Designing a minibinder for molybdopterin-guanine dinucleotide biosynthesis protein B

How does a small protein hold on to a surface that is oily in one place and charged right beside it? That is the problem at this site on molybdopterin-guanine dinucleotide biosynthesis protein B from Sporomusaceae, where a loop and a helix bring together nonpolar side chains, exposed backbone and several acidic groups. Covering nonpolar surface generally pays, but polar groups that lose their water need new partners.

The target sequence, which may be one domain of the protein: MTPIISFVGYSNSGKTTFLVKVIGELKKRGYRIGVIKHDGHDFEIDHPDTDTWKHRQAGADVVCIASARQIAVMQTLIKPPQLDDMIPLVGNVDFILTEGFKQEQKPQIEVNWQGRSCLGKKQNTIALVSEVMRYEGVPHFGLDDAEGVADFLEGMLSSEGRR

The starting minibinder, 64 residues long: MTFEEVRRALRAGEPVYADARDIRFNALSPEERARLEAALDFFPSLEAFFRYVLAYRERRARRQ

Predicted structure:
């Protein structure tokens, strides 16, 4: 089972910046990485006036584009997807990292870059990234310690225990 | 050696050896040992935890 780890925090918590650093560290170690992001606002991926943008503006519910080395799928939904609906879309990777999905029950790393109020320790909290905030019974990492977080994830999810 | 024995050694700052590796809890500050103890129960095996401790020591040495 591919491990799924969520990076959570309030707006401006630095979760994106820290997650990018963790992705880079894991890629450097040779892992394949999938990412699932929750965005609370509507978004558009393709640029205006591209062919796929025009297809979507005309009302296509699903638009797929492919090249020799890359695919993208843009799907209009009637209701918000659940995290578990997204997992099959990520494919064959060594880690699935999420940005957001704080209400889900996956293991969570909370990022509190600016030292503001934490979300609060949950049963599924596995680490806290903060210079000043601490949770009892949860390892903490500094803002510059994506390497430490990668070490923690690698060890916690070693092949011995990943079943 | 058991997880509880390792936890006790972390708290006391006692030396631990695993497969001829010197884990060296005694070379870590009480704060560092408490940080590592907080991570202990997340690991699936003591071997995974010992590798994590050795990696932590390597990172610390690079930053000094």
């Amino acid at each position: 089972m591919t491990p799924i780890i969520s990076f959570v925090g309030y707006s401006n918590s630095g979760k994106t910046t820290f997650l990018v650093k963790v992705i880079g560290e894991l890629k450097k170690r040779g892992y394949r990485i999938g990412v699932i992001k929750h965005d609370g606002h509507d978004f558009e991926i393709d640029h205006p006036d591209t062919d796929t943008w025009k297809h979507r503006q005309a009302g296509a519910d699903v638009v797929c584009i492919a090249s020799a080395r890359q695919i993208a799928v843009m799907q209009t939904l009637i209701k918000p997807p659940q995290l578990d609906d997204m997992i099959p879309l990520v494919g064959n990777v060594d880690f699935i990292l999420t940005e957001g999905f704080k209400q889900e029950q996956k293991p969570q790393i909370e990022v509190n870059w600016q030292g503001r109020s934490c979300l609060g320790k949950k049963q599924n909290t596995i680490a806290l990234v903060s210079e000043v905030m601490r949770y009892e019974g949860v390892p903490h990492f500094g803002l510059d310690d994506a390497e430490g977080v990668a070490d923690f994830l690698e060890g916690m999810l070693s092949s011995e225990g990943r079943r | 050696m058991t997880f509880e024995e390792v936890r006790r050694a972390l708290r006391a700052g006692e030396p631990v050896y695993a497969d001829a590796r010197d884990i060296r809890f005694n070379a870590l500050s009480p704060e560092e040992r408490a940080r590592l103890e907080a991570a202990l129960d997340f690991f699936p095996s003591l071997e995974a935890f010992f590798r994590y401790v050795l990696a932590y020591r390597e990172r610390r040495a690079r930053r000094q």

All structures and binding effects here are computed, not measured in a laboratory.

In the starting model, the binder's second helix lies along the target loop around Pro139 and His140. The binder loop that follows meets the target helix around Met156, and the binder's third helix faces the target's Asp145, Glu147 and Asp151. Each design below makes one edit to the reference, the best design up to that point.

How does Ala55 to Arg rate as an edit to the binder? Beneficial, the prediction says. Alanine, on the third helix, only grazes the target's Asp151. Arginine lies against that residue and forms salt bridges with it and with Glu154. It also comes near the target's positively charged Arg29, but the attraction apparently outweighs the repulsion. This design becomes the reference.

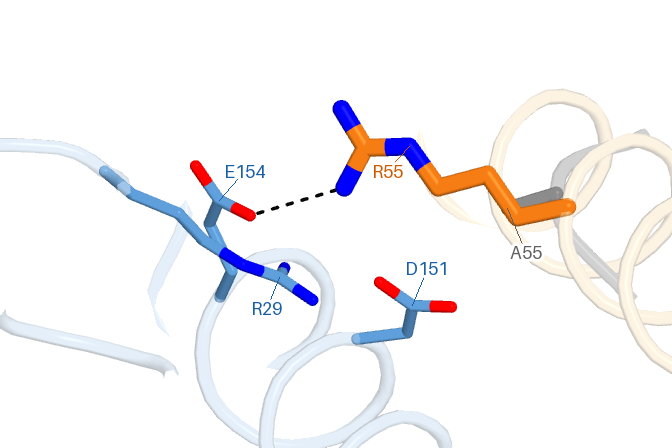
Ala55 to Arg, with the old side chain in gray, the new one in orange, and the target's Arg29, Asp151 and Glu154 in blue. In every panel, a dashed line is a polar contact in that particular model; the text follows the consensus of the predictions, so the two can differ.

Imagine a binder that differs from the reference only by Arg35 to Thr. How would its affinity compare? It is predicted to be roughly unchanged. Arginine, on the second helix, rests against the target's His140 and hydrogen bonds to it, but sits near the like charge of Arg134. Threonine removes that repulsion and bonds to the His140 backbone, while the binder's Ala38 gains contact with the target's Pro139. The lost packing against His140 may cancel these gains, and the edit is set aside.

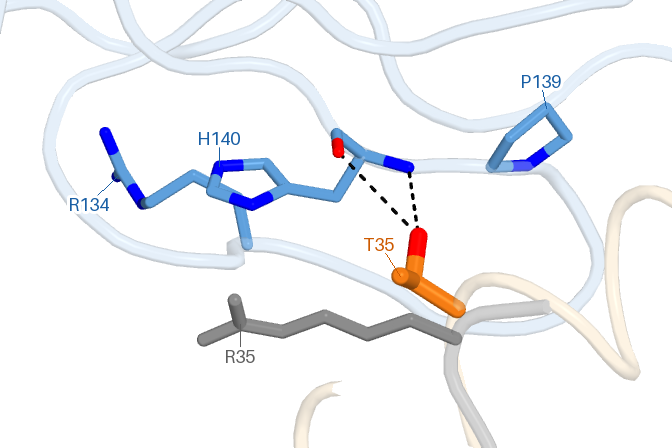
Arg35 to Thr, beside the target's Arg134, Pro139 and His140.

Is Arg35 to Asn an upgrade? Yes, a predicted upgrade. Asparagine also removes the charge near the target's Arg134, and the binder's Ala38 again gains its contact. Unlike threonine, it hydrogen bonds to both the backbone and the side chain of the target's His140, and nestles against Pro139 and His140. Its short amide seems well sized to bond and pack at once. Asn35 is carried forward.

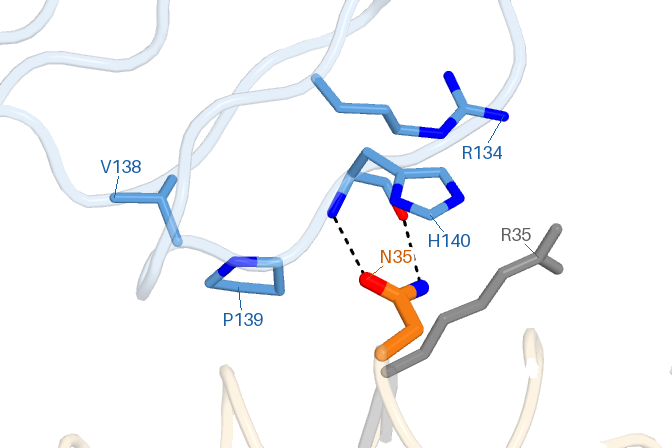
Arg35 to Asn, with the target's Arg134, Val138, Pro139 and His140.

How should we rate Arg59 to Ala? Very harmful, most likely. From the third helix, arginine forms salt bridges with the target's Asp145 and Asp151 and lies across Glu147 and Gly148. Alanine has neither the charge nor the reach for this, and the design cannot be placed on the target with confidence. That suggests Arg59 is an anchor, and it stays.

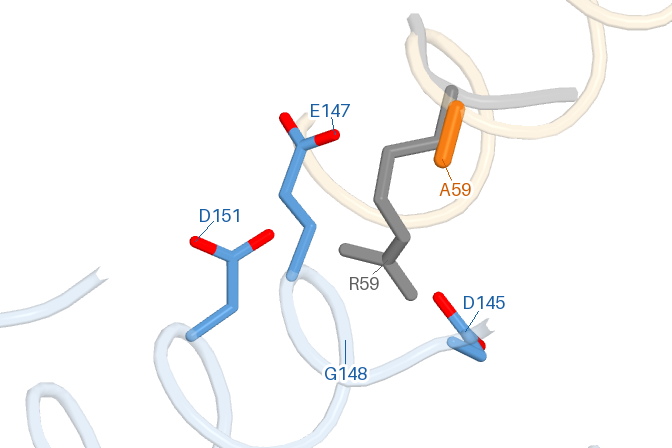
Arg59 to Ala, laid onto the reference pose, with the target's Asp145, Glu147, Gly148 and Asp151.

Suppose the only difference is Leu54 to Arg. What happens to affinity? The computed affinity is comparable. Neither side chain at this third-helix position keeps contact with the target, so the added charge has no steady partner there. The binder's Glu31 picks up a contact with the target's His140, to no evident benefit, and the reference stands.

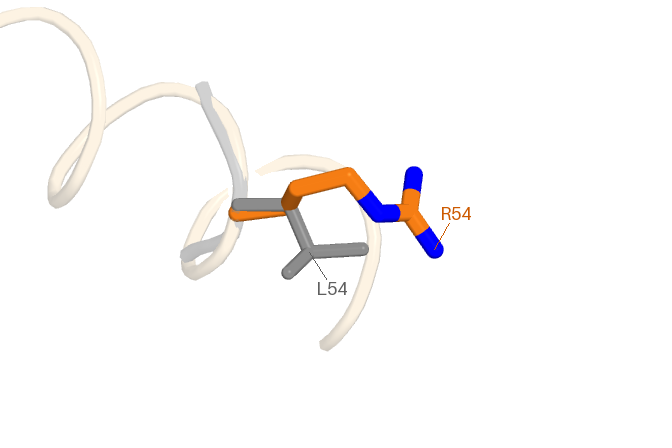
Leu54 to Arg, with no target residue close enough to draw.

Is Glu31 to Val an upgrade? No, more of a sidegrade in the prediction. Glutamate, on the second helix, forms a salt bridge with the target's Arg134, while valine makes no lasting contact. The bridge may be worth little because water solvates both charges well when they are apart. Glu31 remains.

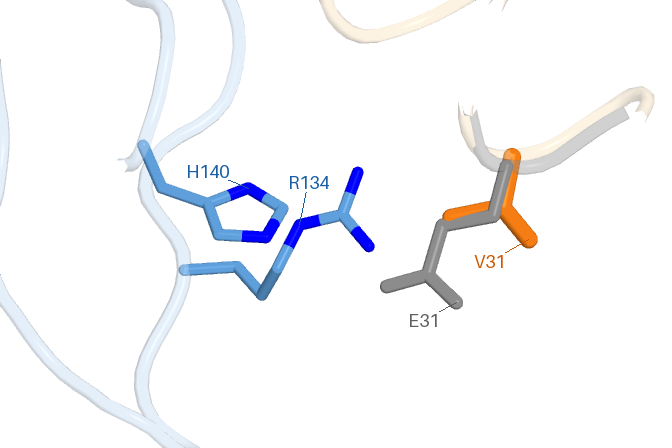
Glu31 to Val, near the target's Arg134 and His140.

How does Asn35 to His rate? Neutral, most likely. Histidine keeps the hydrogen bond to the backbone of the target's His140 and the contact with Pro139. It gives up asparagine's other contacts with His140 and leans on Phe141 instead. The trade appears even, so Asn35 stays.

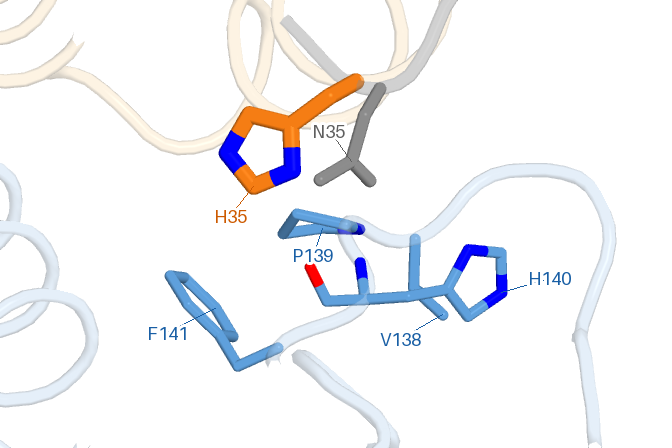
Asn35 to His, with the target's Val138, Pro139, His140 and Phe141.

Picture the reference with Arg59 to His. How would its affinity compare? It is predicted to be far lower, and no reliable bound arrangement emerges. Histidine is shorter than arginine and mostly uncharged at neutral pH, so it probably cannot replace the salt bridges to the target's Asp145 and Asp151. Polarity alone seems insufficient here, and arginine is retained.

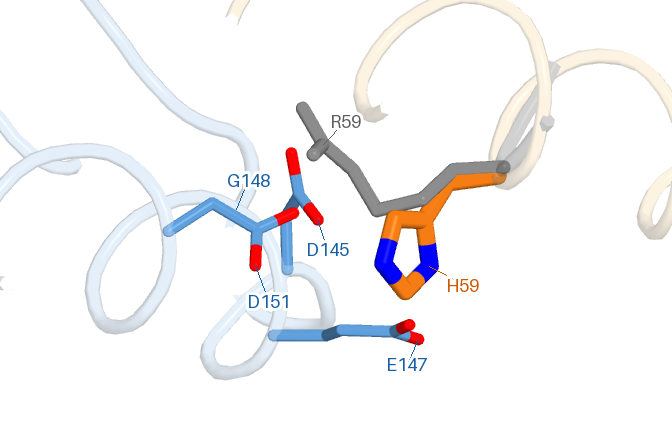
Arg59 to His, laid onto the reference pose, with the target's Asp145, Glu147, Gly148 and Asp151.

Would Phe43 to Val be an upgrade? No, a large predicted downgrade. From the binder's loop, phenylalanine covers the target's Phe152, Gly155 and Met156. Glycine has no side chain, so it leaves a shallow spot on a helix where a flat ring can settle. The shorter valine only brushes Gly155, and the binder's neighboring Phe42 loses contact with Met156 too. The reference keeps Phe43.

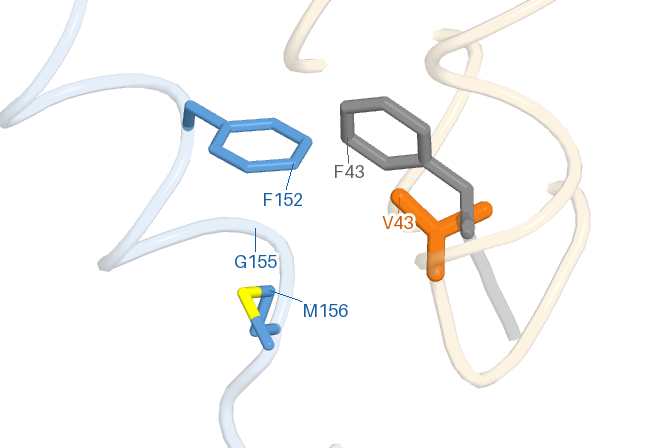
Phe43 to Val, facing the target's Phe152, Gly155 and Met156.

What is the verdict on Asn35 to Ser? Harmful, according to the prediction. Serine still hydrogen bonds to the backbone of the target's His140, but loses the bond to its side chain and the packing against Pro139 and His140. As with threonine, the backbone bond alone seems unable to match what asparagine offers. The edit is dropped.

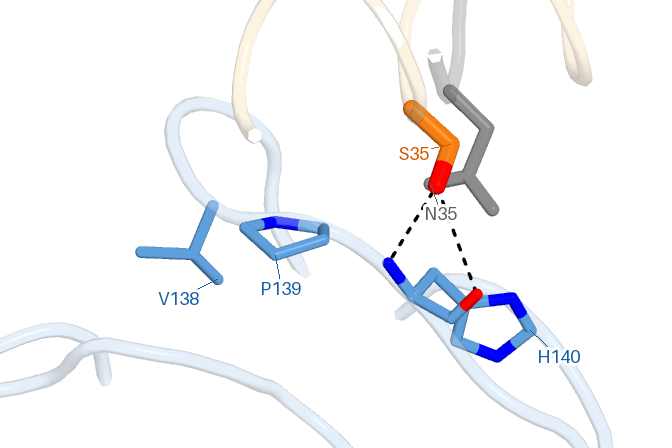
Asn35 to Ser, beside the target's Val138, Pro139 and His140.

Imagine changing only Phe42 to Met. Where would affinity land? About level with the reference, as modelled. Phenylalanine, on the second helix, sits among the target's Ile126, Pro139, Phe152 and Met156. Methionine, flexible and also nonpolar, reaches all of these but Met156. Hydrophobic bulk may therefore matter more here than an aromatic ring. Phe42 stays in place.

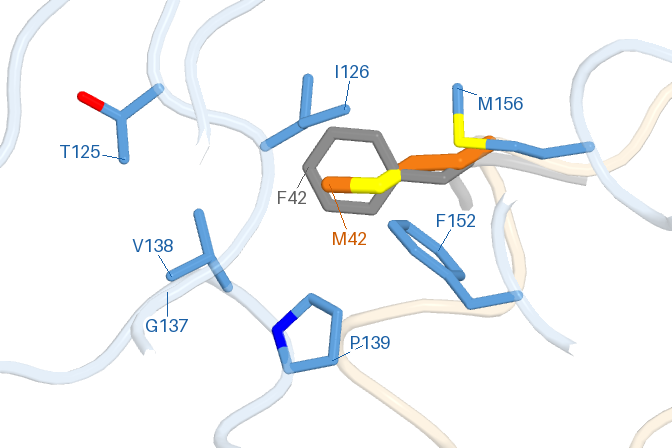
Phe42 to Met, among target residues including Ile126, Pro139, Phe152 and Met156.

Is Phe43 to Tyr an upgrade? No, it is computed to be a steep downgrade. Tyrosine keeps contact with the target's Phe152 and Gly155 but loses Met156, and a new hydrogen bond from the backbone of the binder's Leu40 to the target's Arg162 does not make up the difference. The added hydroxyl may shift the ring or be costly to bury, though the contacts do not fully explain so large a drop. Phenylalanine is kept.

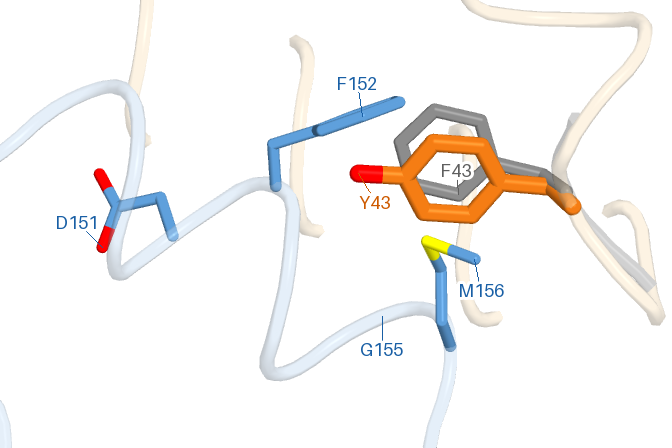
Phe43 to Tyr, with the target's Asp151, Phe152, Gly155 and Met156.

How does Asn35 to Gln rate? The expected effect is neutral. The longer amide still bonds to the backbone of the target's His140 and rests against that residue, although the side-chain bond and the Pro139 contact go. Together with histidine, it suggests that the backbone bond plus some packing is enough. The reference is unchanged.

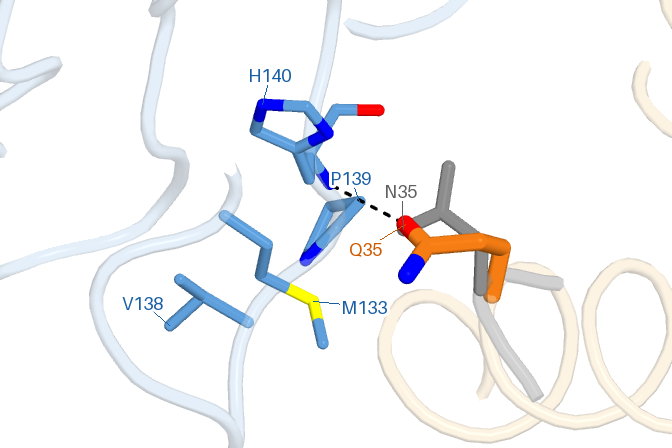
Asn35 to Gln, with the target's Met133, Val138, Pro139 and His140.

Take a design that differs only by Ala39 to Trp. How would its affinity compare? The prediction puts it far below the reference. Alanine's methyl group, on the second helix, sits directly against the target's Pro139. With tryptophan there is no trustworthy model of the complex, plausibly because so large a side chain holds the helix away from the target. Ala39 stays.

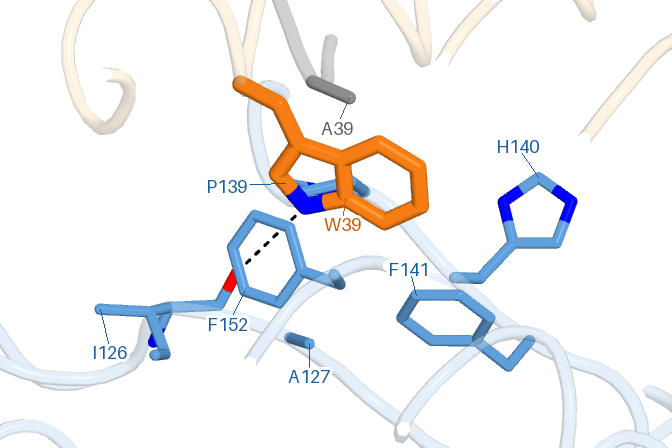
Ala39 to Trp, with target residues including Ile126, Pro139, Phe141 and Phe152.

Is Ala39 to Phe an upgrade? No, a predicted downgrade. The ring keeps alanine's contact with the target's Pro139 and adds Phe141 and Phe152, but the binder's Asn35 loses its own contact with Pro139. The extra bulk may disturb the neighboring fit by more than the new contacts repay, and the edit is not kept.

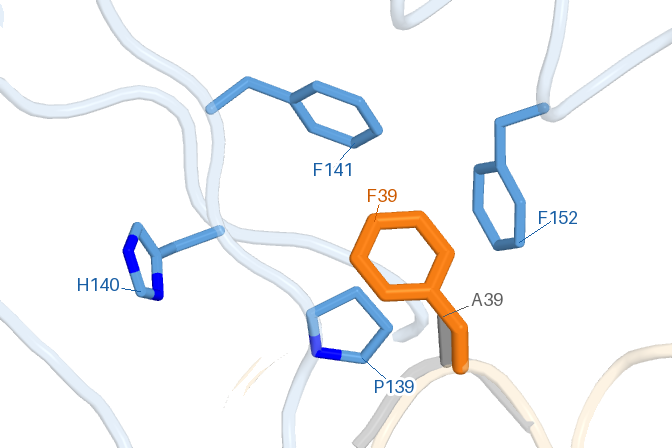
Ala39 to Phe, beside the target's Pro139, His140, Phe141 and Phe152.

How would Pro44 to Lys rate? Harmful, most likely. Proline, in the binder's loop, presses against the target's Met156, whereas lysine only skims Met156 and Ser158. A flexible, charged side chain is probably a poorer partner for methionine, and the loop may also miss proline's stiffness. Pro44 remains.

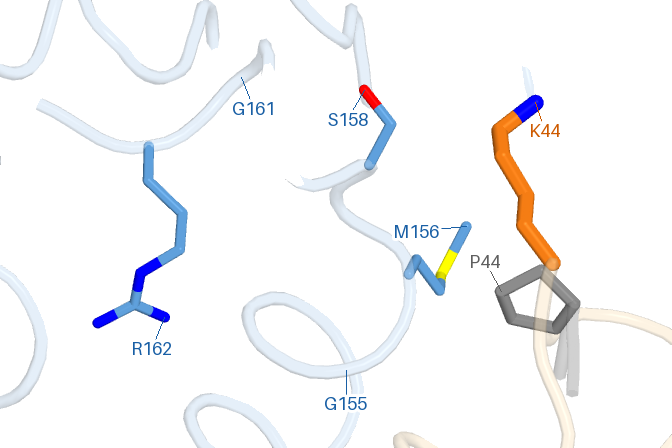
Pro44 to Lys, near target residues including Gly155, Met156 and Ser158.

Imagine the reference with Ala20 to Gly. How would its affinity compare? It is predicted to be higher. This position lies in a binder loop, and neither residue makes steady contact with the target, so the contacts do not explain the gain. Glycine allows backbone angles that alanine disfavors and might ease the loop, but that is conjecture. Gly20 is carried forward.

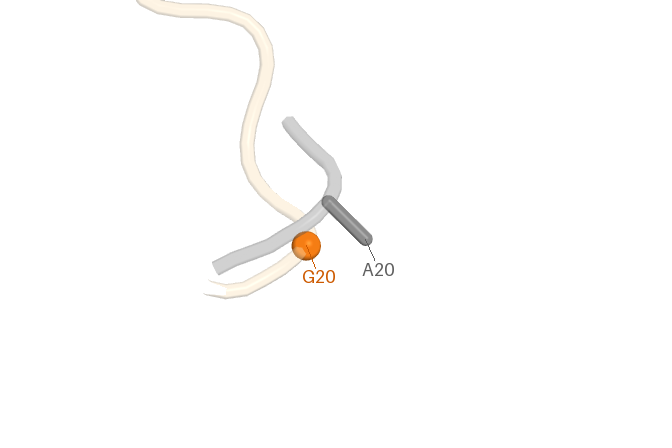
Ala20 to Gly, with no target residue near enough to be shown.

The best design of the series combines Ala20 to Gly, Arg35 to Asn and Ala55 to Arg. It is predicted to bind far better than the start, and its interface is modelled with confidence.

Its sequence: MTFEEVRRALRAGEPVYADGRDIRFNALSPEERANLEAALDFFPSLEAFFRYVLRYRERRARRQ

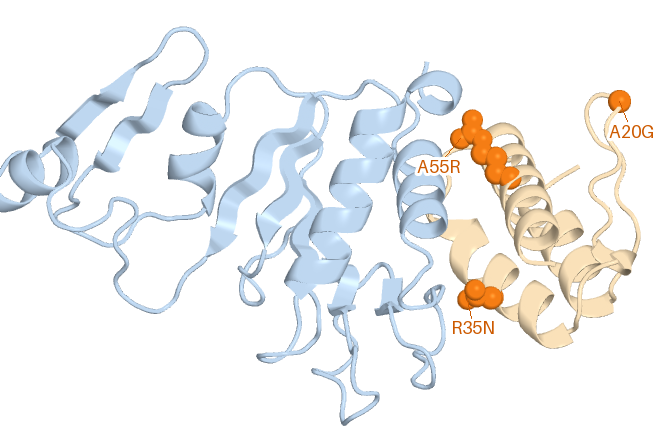
The whole final complex, with the target in pale blue, the binder in pale orange, and the side chains that differ from the start as orange spheres.

So what does this target want from a binder? The predictions favor a closely fitted nonpolar center with specific polar contacts around it. Binder position 43 prefers phenylalanine over the target's Phe152, Gly155 and Met156, supported by proline at 44. Position 42 takes either phenylalanine or methionine, and position 39 does best as a small alanine against the target's Pro139.

Facing the target's acidic residues, the predictions favor long, positive side chains: Arg59 for Asp145 and Asp151, and Arg55, which in the final model rests on Asp151 and pairs with Glu154. Binder position 35 favors a side chain that both packs against the target loop and bonds to the His140 backbone, as asparagine, histidine and glutamine do. Away from the interface, glycine is preferred at 20, for reasons that remain unclear.

The predictions argue against replacing Arg59, putting large rings at 39, shrinking Phe43 or giving it a hydroxyl, and using serine at 35 or lysine at 44.